Student: The target is a DUF1858 domain-containing protein from Trichlorobacter, possibly just one domain of it: MTITLTADTSVLELVEHHPETEAVFERYTKRLGICICCECLFCSLKDVAARYELDLDELMARLNSAIESDLKESPCA

The starting binder is an antibody Fv: VH: QVQLVQSGAEVKKPGASVKVSCKASGYTSTNLAVSWVRQAPGQGLEWMGVIRLDGSTDYAQKLQGRVTMTTDTSTSTAYMELRSLRSDDTAVYYCARVRDSTLDVWGQGTTVTVSS VL: DIQMTQSPSSLSASVGDRVTITCRASEDIYDELSWYQQKPGKAPKLLIYAATSLKTGVPSRFSGSGSGTDFTLTISSLQPEDFATYYCQQDYDLSTFGQGTKLEIK

Predicted starting complex, target first:
């Protein structure tokens, strides 16, 4: 598992390799009423941002933060 | 660049209703989620509720039953209607775009004065 | 409802000072806290989102820290344009603003 995402990473790749990121997408459902995993599972993160008019930099920052927090809770990293 | 332009000031009597509009410009309306926040004179910010991209709403507990939030995606406009007005509803009413769980763009505010 | 308590309610400071404002949530809100600046007669302006993330265009002298229930907004070197009222906001469950902190010139 890499801890670096790119704008071309798909939602599916991301949730398969980093299940903790599902919580980030659930926040978008709670706040905006969108289901990224339902509607855009095979979209790249760039396409998610364009489709829902999100700030890609903010989206990637939240996803990276979730991944980094999980790695810190894994002391054998 | 998204801008939110609100309708003009309103003077209302107790028991009336007010409907404030909030028109978004600069990008598509299909992704507009809006929260409404009010501020009584000399007081802090009070969250009123949210309408999401799918049309679902949540309202502050104290306003349940008196408030309705709607959107018209064809005109990129959000509306907040507050019914059964009381003098303590006198405030500036703001709309704000919800983006990534935060209020990043705010309208200019609409003053609603409720007086007999 | 989640209550947000800001401290202090007001404070006086001089240009160049380091200022901290705290916000406490009544229950765990993780990182779902934002900070806003409001000047008289104007709409609030977003400074910090997700507890620590600086909104684009906001000066780097502003920073946010904390998670869970205790959060801090810091202004590292106060400028004349920073005299305003500051609000925290949780948006973890519905939404609630803190009561505000008025930052005044000494």
């Amino acid at each position: 598992m890499t801890i670096t995402l790119t704008a071309d990473t798909s939602v599916l790749e991301l949730v398969e390799h980093h299940p903790e990121t599902e919580a980030v997408f659930e926040r978008y459902t709670k706040r905006l009423g969108i289901c990224i995993c339902c509607e855009c599972l095979f979209c790249s993160l760039k396409d998610v941002a364009a489709r829902y008019e999100l700030d890609l930099d903010e989206l990637m920052a939240r996803l990276n933060s979730a991944i980094e927090s999980d790695l810190k809770e894994s002391p054998c990293a | 660049q998204v801008q939110l332009v609100q309708s003009g000031a309103e003077v209302k009597k107790p028991g009336a209703s007010v409907k404030v509009s909030c028109k978004a410009s600069g990008y598509t309306s299909t992704n507009l989620a809006v929260s409404w926040v009010r501020q009584a004179p000399g007081q802090g910010l009070e969250w009123m509720g949210v309408i999401r991209l799918d049309g679902s709403t949540d309202y502050a507990q104290k306003l349940q039953g008196r408030v309705t939030m709607t959107t018209d995606t064809s005109t990129s406009t959000a509306y907040m209607e507050l019914r059964s007005l009381r003098s303590d509803d006198t405030a500036v009413y703001y709309c704000a775009r919800v983006r990534d769980s935060t209020l990043d763009v705010w309208g200019q505010g609409t003053t609603v004065t409720v007086s007999s | 409802d989640i209550q947000m308590t800001q401290s202090p309610s007001s404070l006086s400071a001089s240009v160049g000072d380091r200022v901290t404002i705290t916000c406490r949530a009544s229950e765990d809100i993780y990182d779902e806290l934002s900070w806003y600046q409001q000047k008289p007669g104007k709409a609030p302006k977003l400074l910090i989102y997700a507890a620590t993330s600086l909104k684009t265009g906001v000066p780097s002298r502003f920073s946010g820290s904390g998670s869970g229930t205790d959060f801090t907004l810091t202004i590292s070197s106060l400028q004349p344009e920073d005299f305003a009222t500051y609000y925290c906001q949780q948006d973890y469950d519905l939404s609630t603003f803190g009561q505000g902190t008025k930052l005044e010139i000494k």

Numbering runs sequentially along the heavy chain (HC) and light chain (LC). How does it sit?

Tutor: Every structure and outcome here is computed, with no experimental check. HC R52, L53 and D54 lie along target residues K30 to I34, where a helix gives way to a loop. HC V98 touches target L32, HC D100 rests against target Y28 and E58, and HC T28 hydrogen-bonds to target E53. The acidic LC D31, E32 and D91 pair with target R27 and R31.

Student: HC T102, in CDR-H3, has no steady contact with the target. Is T102G harmful or helpful?

Tutor: Helpful, the prediction says, so it becomes the parent, the design we build on. The glycine only grazes target R31, and HC T28 loses its backbone bond to target E53. The contacts don't explain the gain, though glycine may let the loop settle more easily.

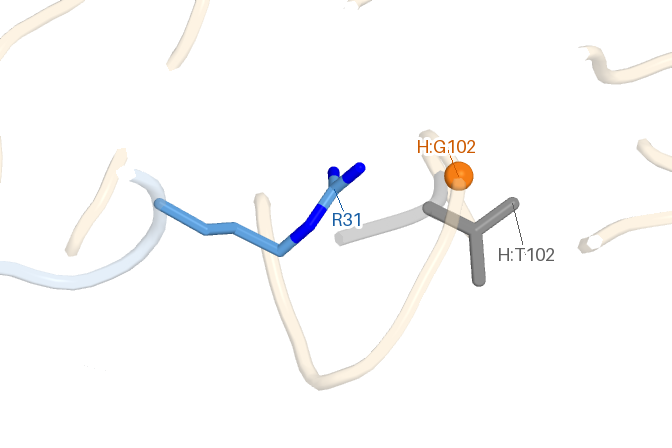
HC T102G near target R31, with the old side chain gray, the new one orange and target residues blue. Dashes in these pictures mark polar contacts in a single prediction; the text goes by what most predictions agree on, which may be fewer bonds.

Student: In CDR-H2, HC R52 bonds to the backbone of target K30 and lies against R31, L32 and G33, while HC D54 touches G33. How does R52W/D54T alter the interaction?

Tutor: The predicted interaction is greatly diminished, and no reliable pose emerges. Tryptophan may fit poorly where a flexible arginine lies, but either mutation could be responsible.

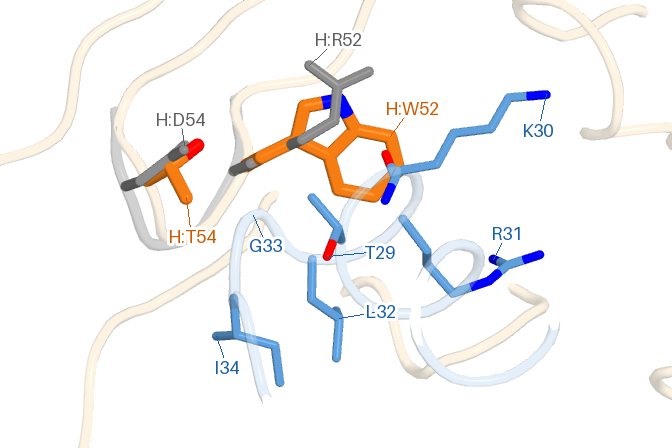
HC R52W/D54T laid onto the parent's pose, beside target T29 to I34.

Student: If the parent acquires only HC R52Y, at that same contact with target K30 to G33, which way does binding move?

Tutor: Sharply downward, most likely. Tyrosine still touches target R31 and L32, but the K30 bond and G33 contact disappear. A rigid ring seems a poor stand-in for arginine here.

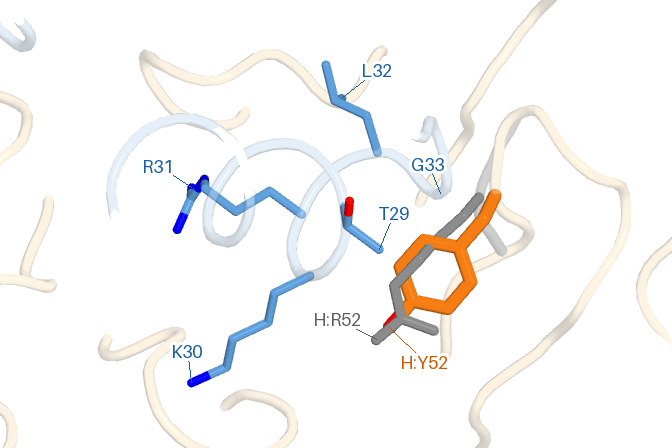
HC R52Y beside target T29 to G33.

Student: HC L53 touches target L32 and I34, with a backbone bond to L32. HC D100, in CDR-H3, touches target Y28 and sits near E58. True or false: L53A/D100V outperforms the parent.

Tutor: True, as predicted, and both mutations carry forward. Alanine keeps the backbone bond. Valine nestles among target R27, Y28, R31, L32 and R62, making backbone bonds with R31 and R62. Removing a negative charge beside E58 plausibly helps, although neither mutation is seen alone.

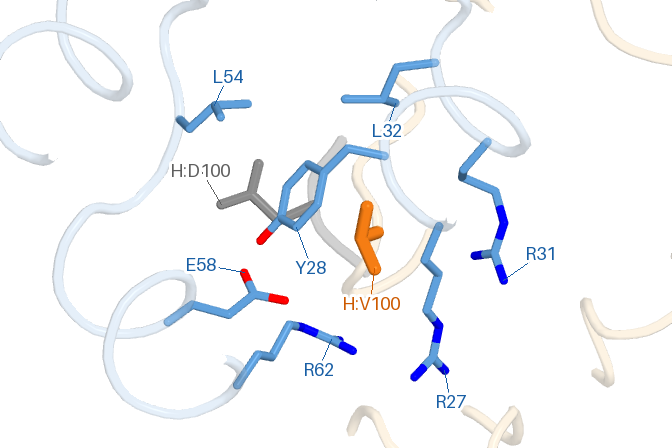
HC D100V among target R27, Y28, R31, L32, L54, E58 and R62.

Student: HC D54 touches target G33, and HC R99, in CDR-H3, bonds to the backbone of target E53. Should I worry that D54N/R99A wrecks binding?

Tutor: Yes, binding is predicted to worsen, so the parent stays. Asparagine keeps the G33 contact, but alanine merely brushes target R31 and L32. The lost E53 bond is the likelier cause, though the pair leaves that open.

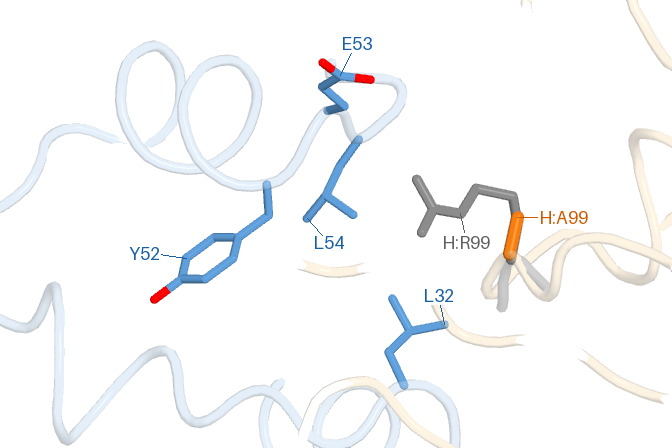
HC R99A near target L32, Y52, E53 and L54.

Student: HC A53 has that backbone bond to target L32, and the framework residue LC Y49 rests on target E58. Is HC A53P/LC Y49W worse than the parent?

Tutor: Yes, far worse in the prediction, with no trustworthy pose. Proline lacks a backbone NH and restricts the loop, while tryptophan adds bulk near E58. Either could spoil the fit.

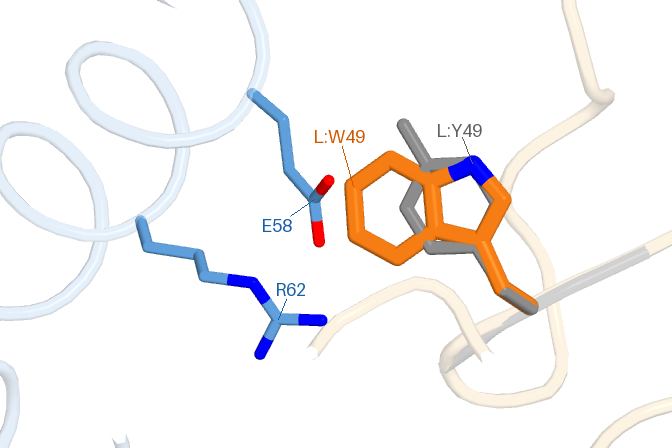
LC Y49W laid onto the parent's pose, near target E58 and R62.

Student: HC S101, in CDR-H3, bonds to target E58 through backbone and side chain. LC S95, in CDR-L3, makes no lasting contact. Is HC S101D/LC S95T harmful or helpful?

Tutor: Neither, by the prediction, so the parent stays. Aspartate forms salt bridges with target R27 and R62 but sits close to the negative E58, and these effects may cancel. The threonine remains out of contact.

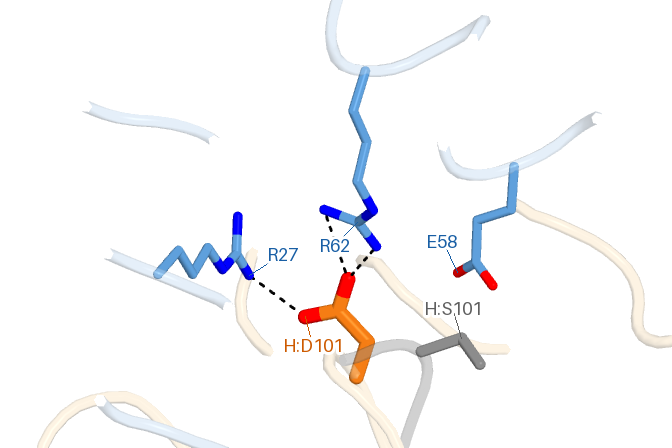
HC S101D beside target R27, E58 and R62.

Student: Take HC R52, along target K30 to G33, together with HC S101, bonded to target E58. What does R52Y/S101T do to the interaction?

Tutor: It is expected to weaken greatly, and the pose becomes uncertain. R52Y alone is already very costly, so this step says little about S101T.

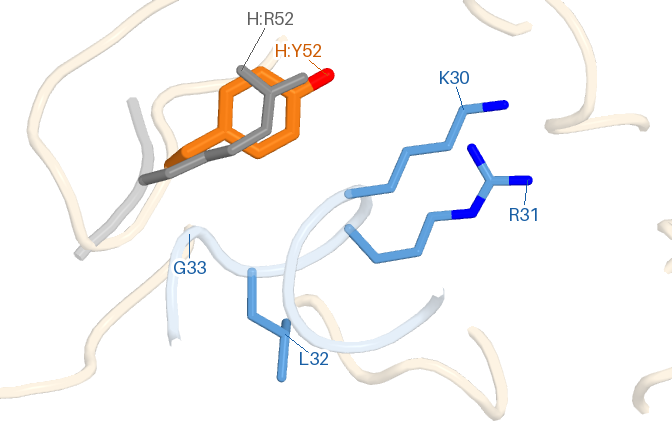
HC R52Y near target K30, R31, L32 and G33.

Student: Suppose HC R52, with its bond to target K30, takes the mutation R52Q. Where does binding go?

Tutor: Far downward, in the model. Glutamine bonds to the backbones of both target K30 and G33 and touches L32, but no longer lies against R31. Hydrogen bonding alone apparently isn't enough; arginine's length, flat tip or charge probably matters too.

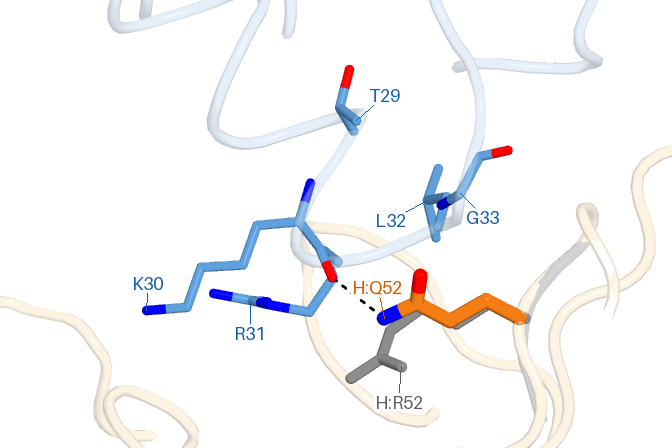
HC R52Q beside target T29 to G33.

Student: HC A33, in CDR-H1, sits against target L32. True or false: A33I outperforms the parent.

Tutor: False, it is predicted to underperform by a wide margin. Isoleucine still touches L32, but HC N31 loses its contact with target Y52. A branched side chain may crowd this spot and displace the loop.

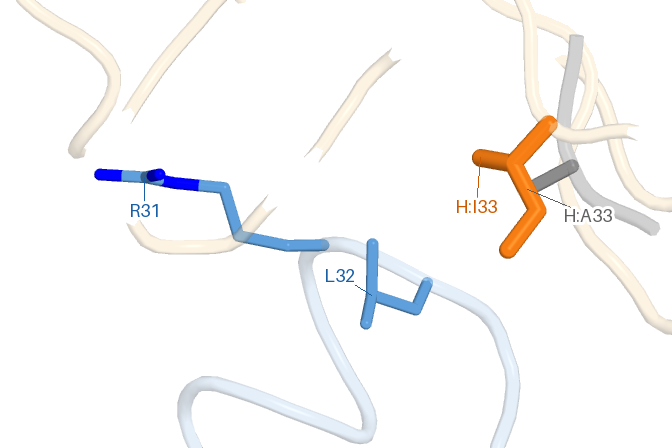
HC A33I near target R31 and L32.

Student: Back to HC R99 and its bond to the target E53 backbone. Should I fear that R99K wrecks binding?

Tutor: Yes, predicted binding drops. Lysine only skims target R31, L32 and E53 to D55, without making that bond. Alanine loses it too, which suggests that arginine's hydrogen-bonding tip matters beyond its positive charge.

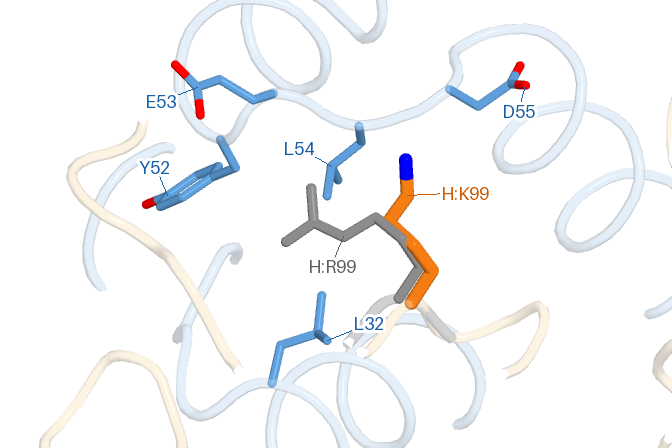
HC R99K near target L32 and Y52 to D55.

Student: HC R52 lies along target K30 to G33, and HC R97, in CDR-H3, just grazes target E53. Is R52E/R97K worse than the parent?

Tutor: Yes, much worse as modelled. Glutamate touches target K30 and forms a salt bridge with R31, while lysine has no stable contact. The pose shifts, and despite new CDR-H3 bonds, CDR-H1 loses contacts with target Y52 and E53. Given the other results at HC 52, losing that arginine is the likely cause.

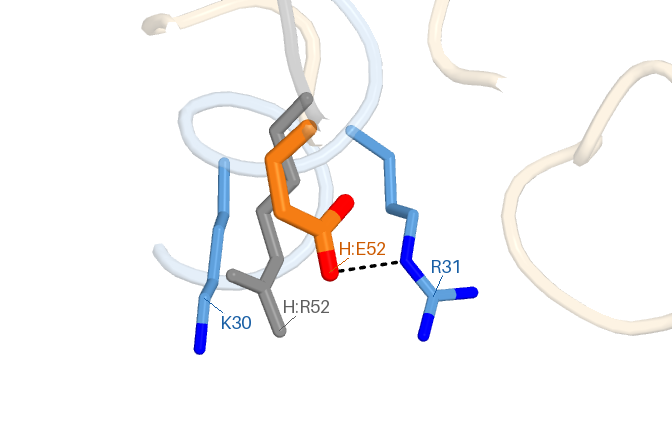
HC R52E near target K30 and R31, with the parent laid onto the new pose.

Student: HC T28, in CDR-H1, leans on target E53 and bonds to it through backbone and side chain. Is T28N harmful or helpful?

Tutor: Neither, going by the prediction, and it isn't kept. The backbone bond survives, and HC N31 picks up a bond to E53, perhaps making up for the lost threonine contacts.

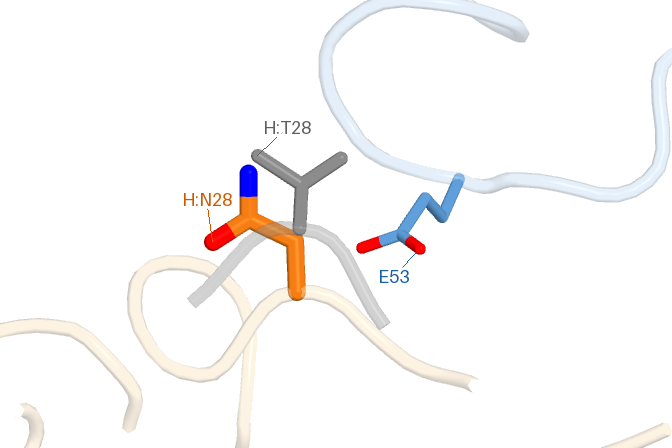
HC T28N beside target E53.

Student: LC Y49 rests on target E58. How does Y49V change the interaction?

Tutor: The computed interaction is enhanced, making this the new parent. Valine hardly reaches E58, but the neighbors rearrange. HC V100 trades its packing on target R27 and R31 for E58, HC S101 gains a bond to target R62, and LC Y92 regains its backbone bond to target K30. Removing the ring may give CDR-H3 room.

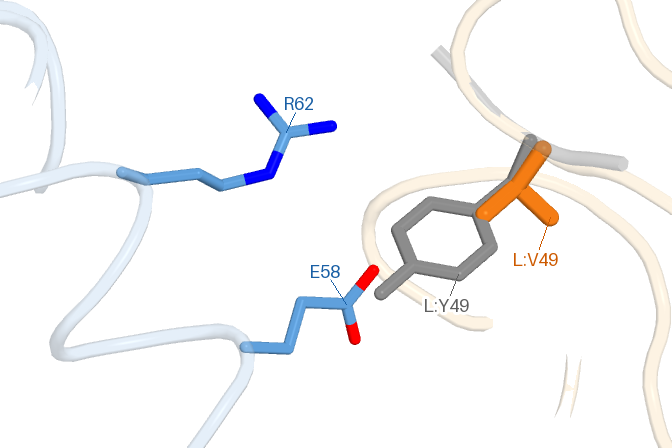
LC Y49V near target E58 and R62.

Student: LC E32, in CDR-L1, forms a salt bridge with target R27. If the parent acquires E32Y, which way does binding move?

Tutor: Probably nowhere; the prediction stays flat and the parent stands. Tyrosine lies against R27, so packing seems to replace the charge pair about evenly.

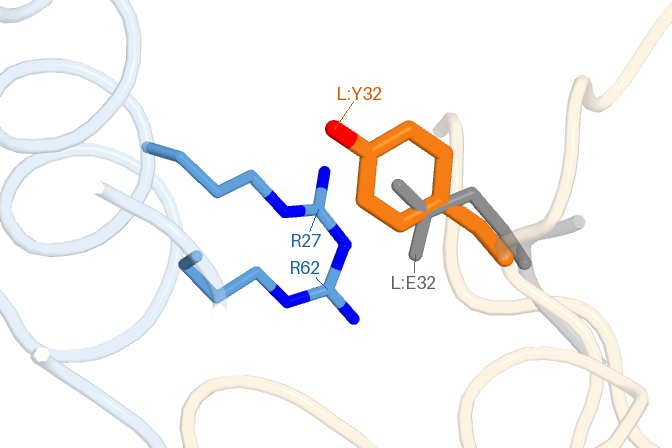
LC E32Y near target R27 and R62.

Student: In CDR-H1, HC G26 has no steady target contact and HC S29 touches target E53. True or false: G26Y/S29T outperforms the parent.

Tutor: False, the two are predicted to tie, so neither mutation is kept. Neither new residue holds onto the target, suggesting that the serine's contact contributes little.

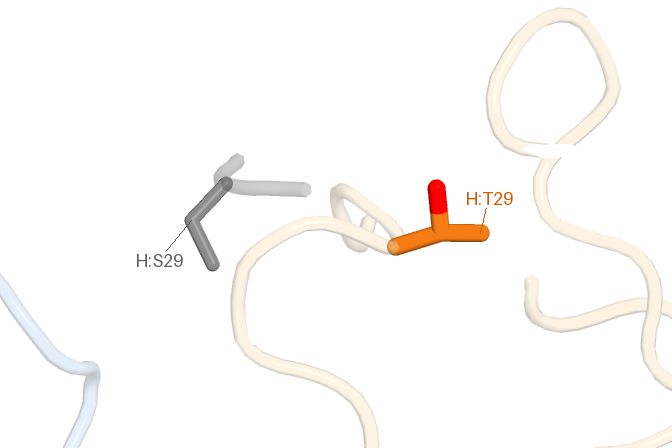
HC S29T, with the parent laid onto the new pose and no target residue close enough to draw.

Student: HC V100 touches target Y28, E58 and R62, with a backbone bond to R31, and LC E32 pairs with target R27. I'm worried HC V100Y/LC E32Y might wreck binding. Should I be?

Tutor: No, it is predicted to enhance binding, and both are kept. HC Y100 retains valine's contacts, extends to target V24 and R27, and adds a backbone bond to R27. LC Y32 lies against target R27 and R62, LC D31 pairs with R62, and HC G102 bonds to target R31. Since E32Y alone is neutral, the larger ring at HC 100 probably drives the gain, though the tyrosines may cooperate.

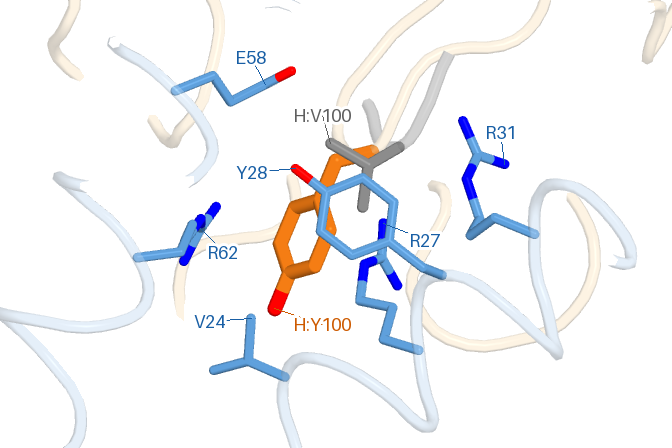
HC V100Y among target V24, R27, Y28, R31, E58 and R62.

Student: Which design comes out best overall?

Tutor: That one, with HC L53A/D100Y/T102G and LC E32Y/Y49V relative to the start. It is predicted to bind far better than the starting design, in a confidently modelled pose: VH: QVQLVQSGAEVKKPGASVKVSCKASGYTSTNLAVSWVRQAPGQGLEWMGVIRADGSTDYAQKLQGRVTMTTDTSTSTAYMELRSLRSDDTAVYYCARVRYSGLDVWGQGTTVTVSS VL: DIQMTQSPSSLSASVGDRVTITCRASEDIYDYLSWYQQKPGKAPKLLIVAATSLKTGVPSRFSGSGSGTDFTLTISSLQPEDFATYYCQQDYDLSTFGQGTKLEIK

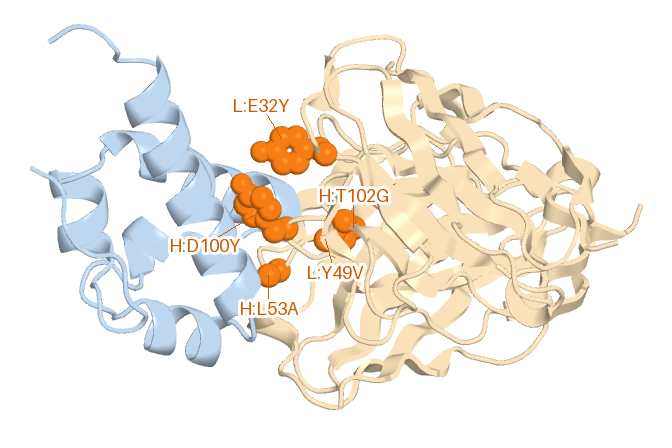
The final complex, with the target pale blue, the binder pale orange and side chains that differ from the start as orange spheres.

Student: So what does this target want from a binder?

Tutor: The predictions favor arginine at HC 52, running along target K30 to G33, and at HC 99, reaching the target E53 backbone. They favor an uncharged side chain at HC 100, with tyrosine the best of those tried, against the helical surface of target V24, R27, Y28, E58 and R62. Acidic LC D31 and D91 complement the target's arginines, while LC 32 accepts glutamate or tyrosine.

Around these contacts, smaller residues do well: alanine at HC 33 against target L32, alanine at HC 53 keeping the backbone bond to it, glycine at HC 102 and valine at LC 49. HC 26, 28 and 29 tolerate the changes tried.

The predictions argue against replacing either arginine, enlarging HC 33, or combining proline at HC 53 with tryptophan at LC 49. A new salt bridge is no guarantee of a gain, especially when it puts an acid beside target E58.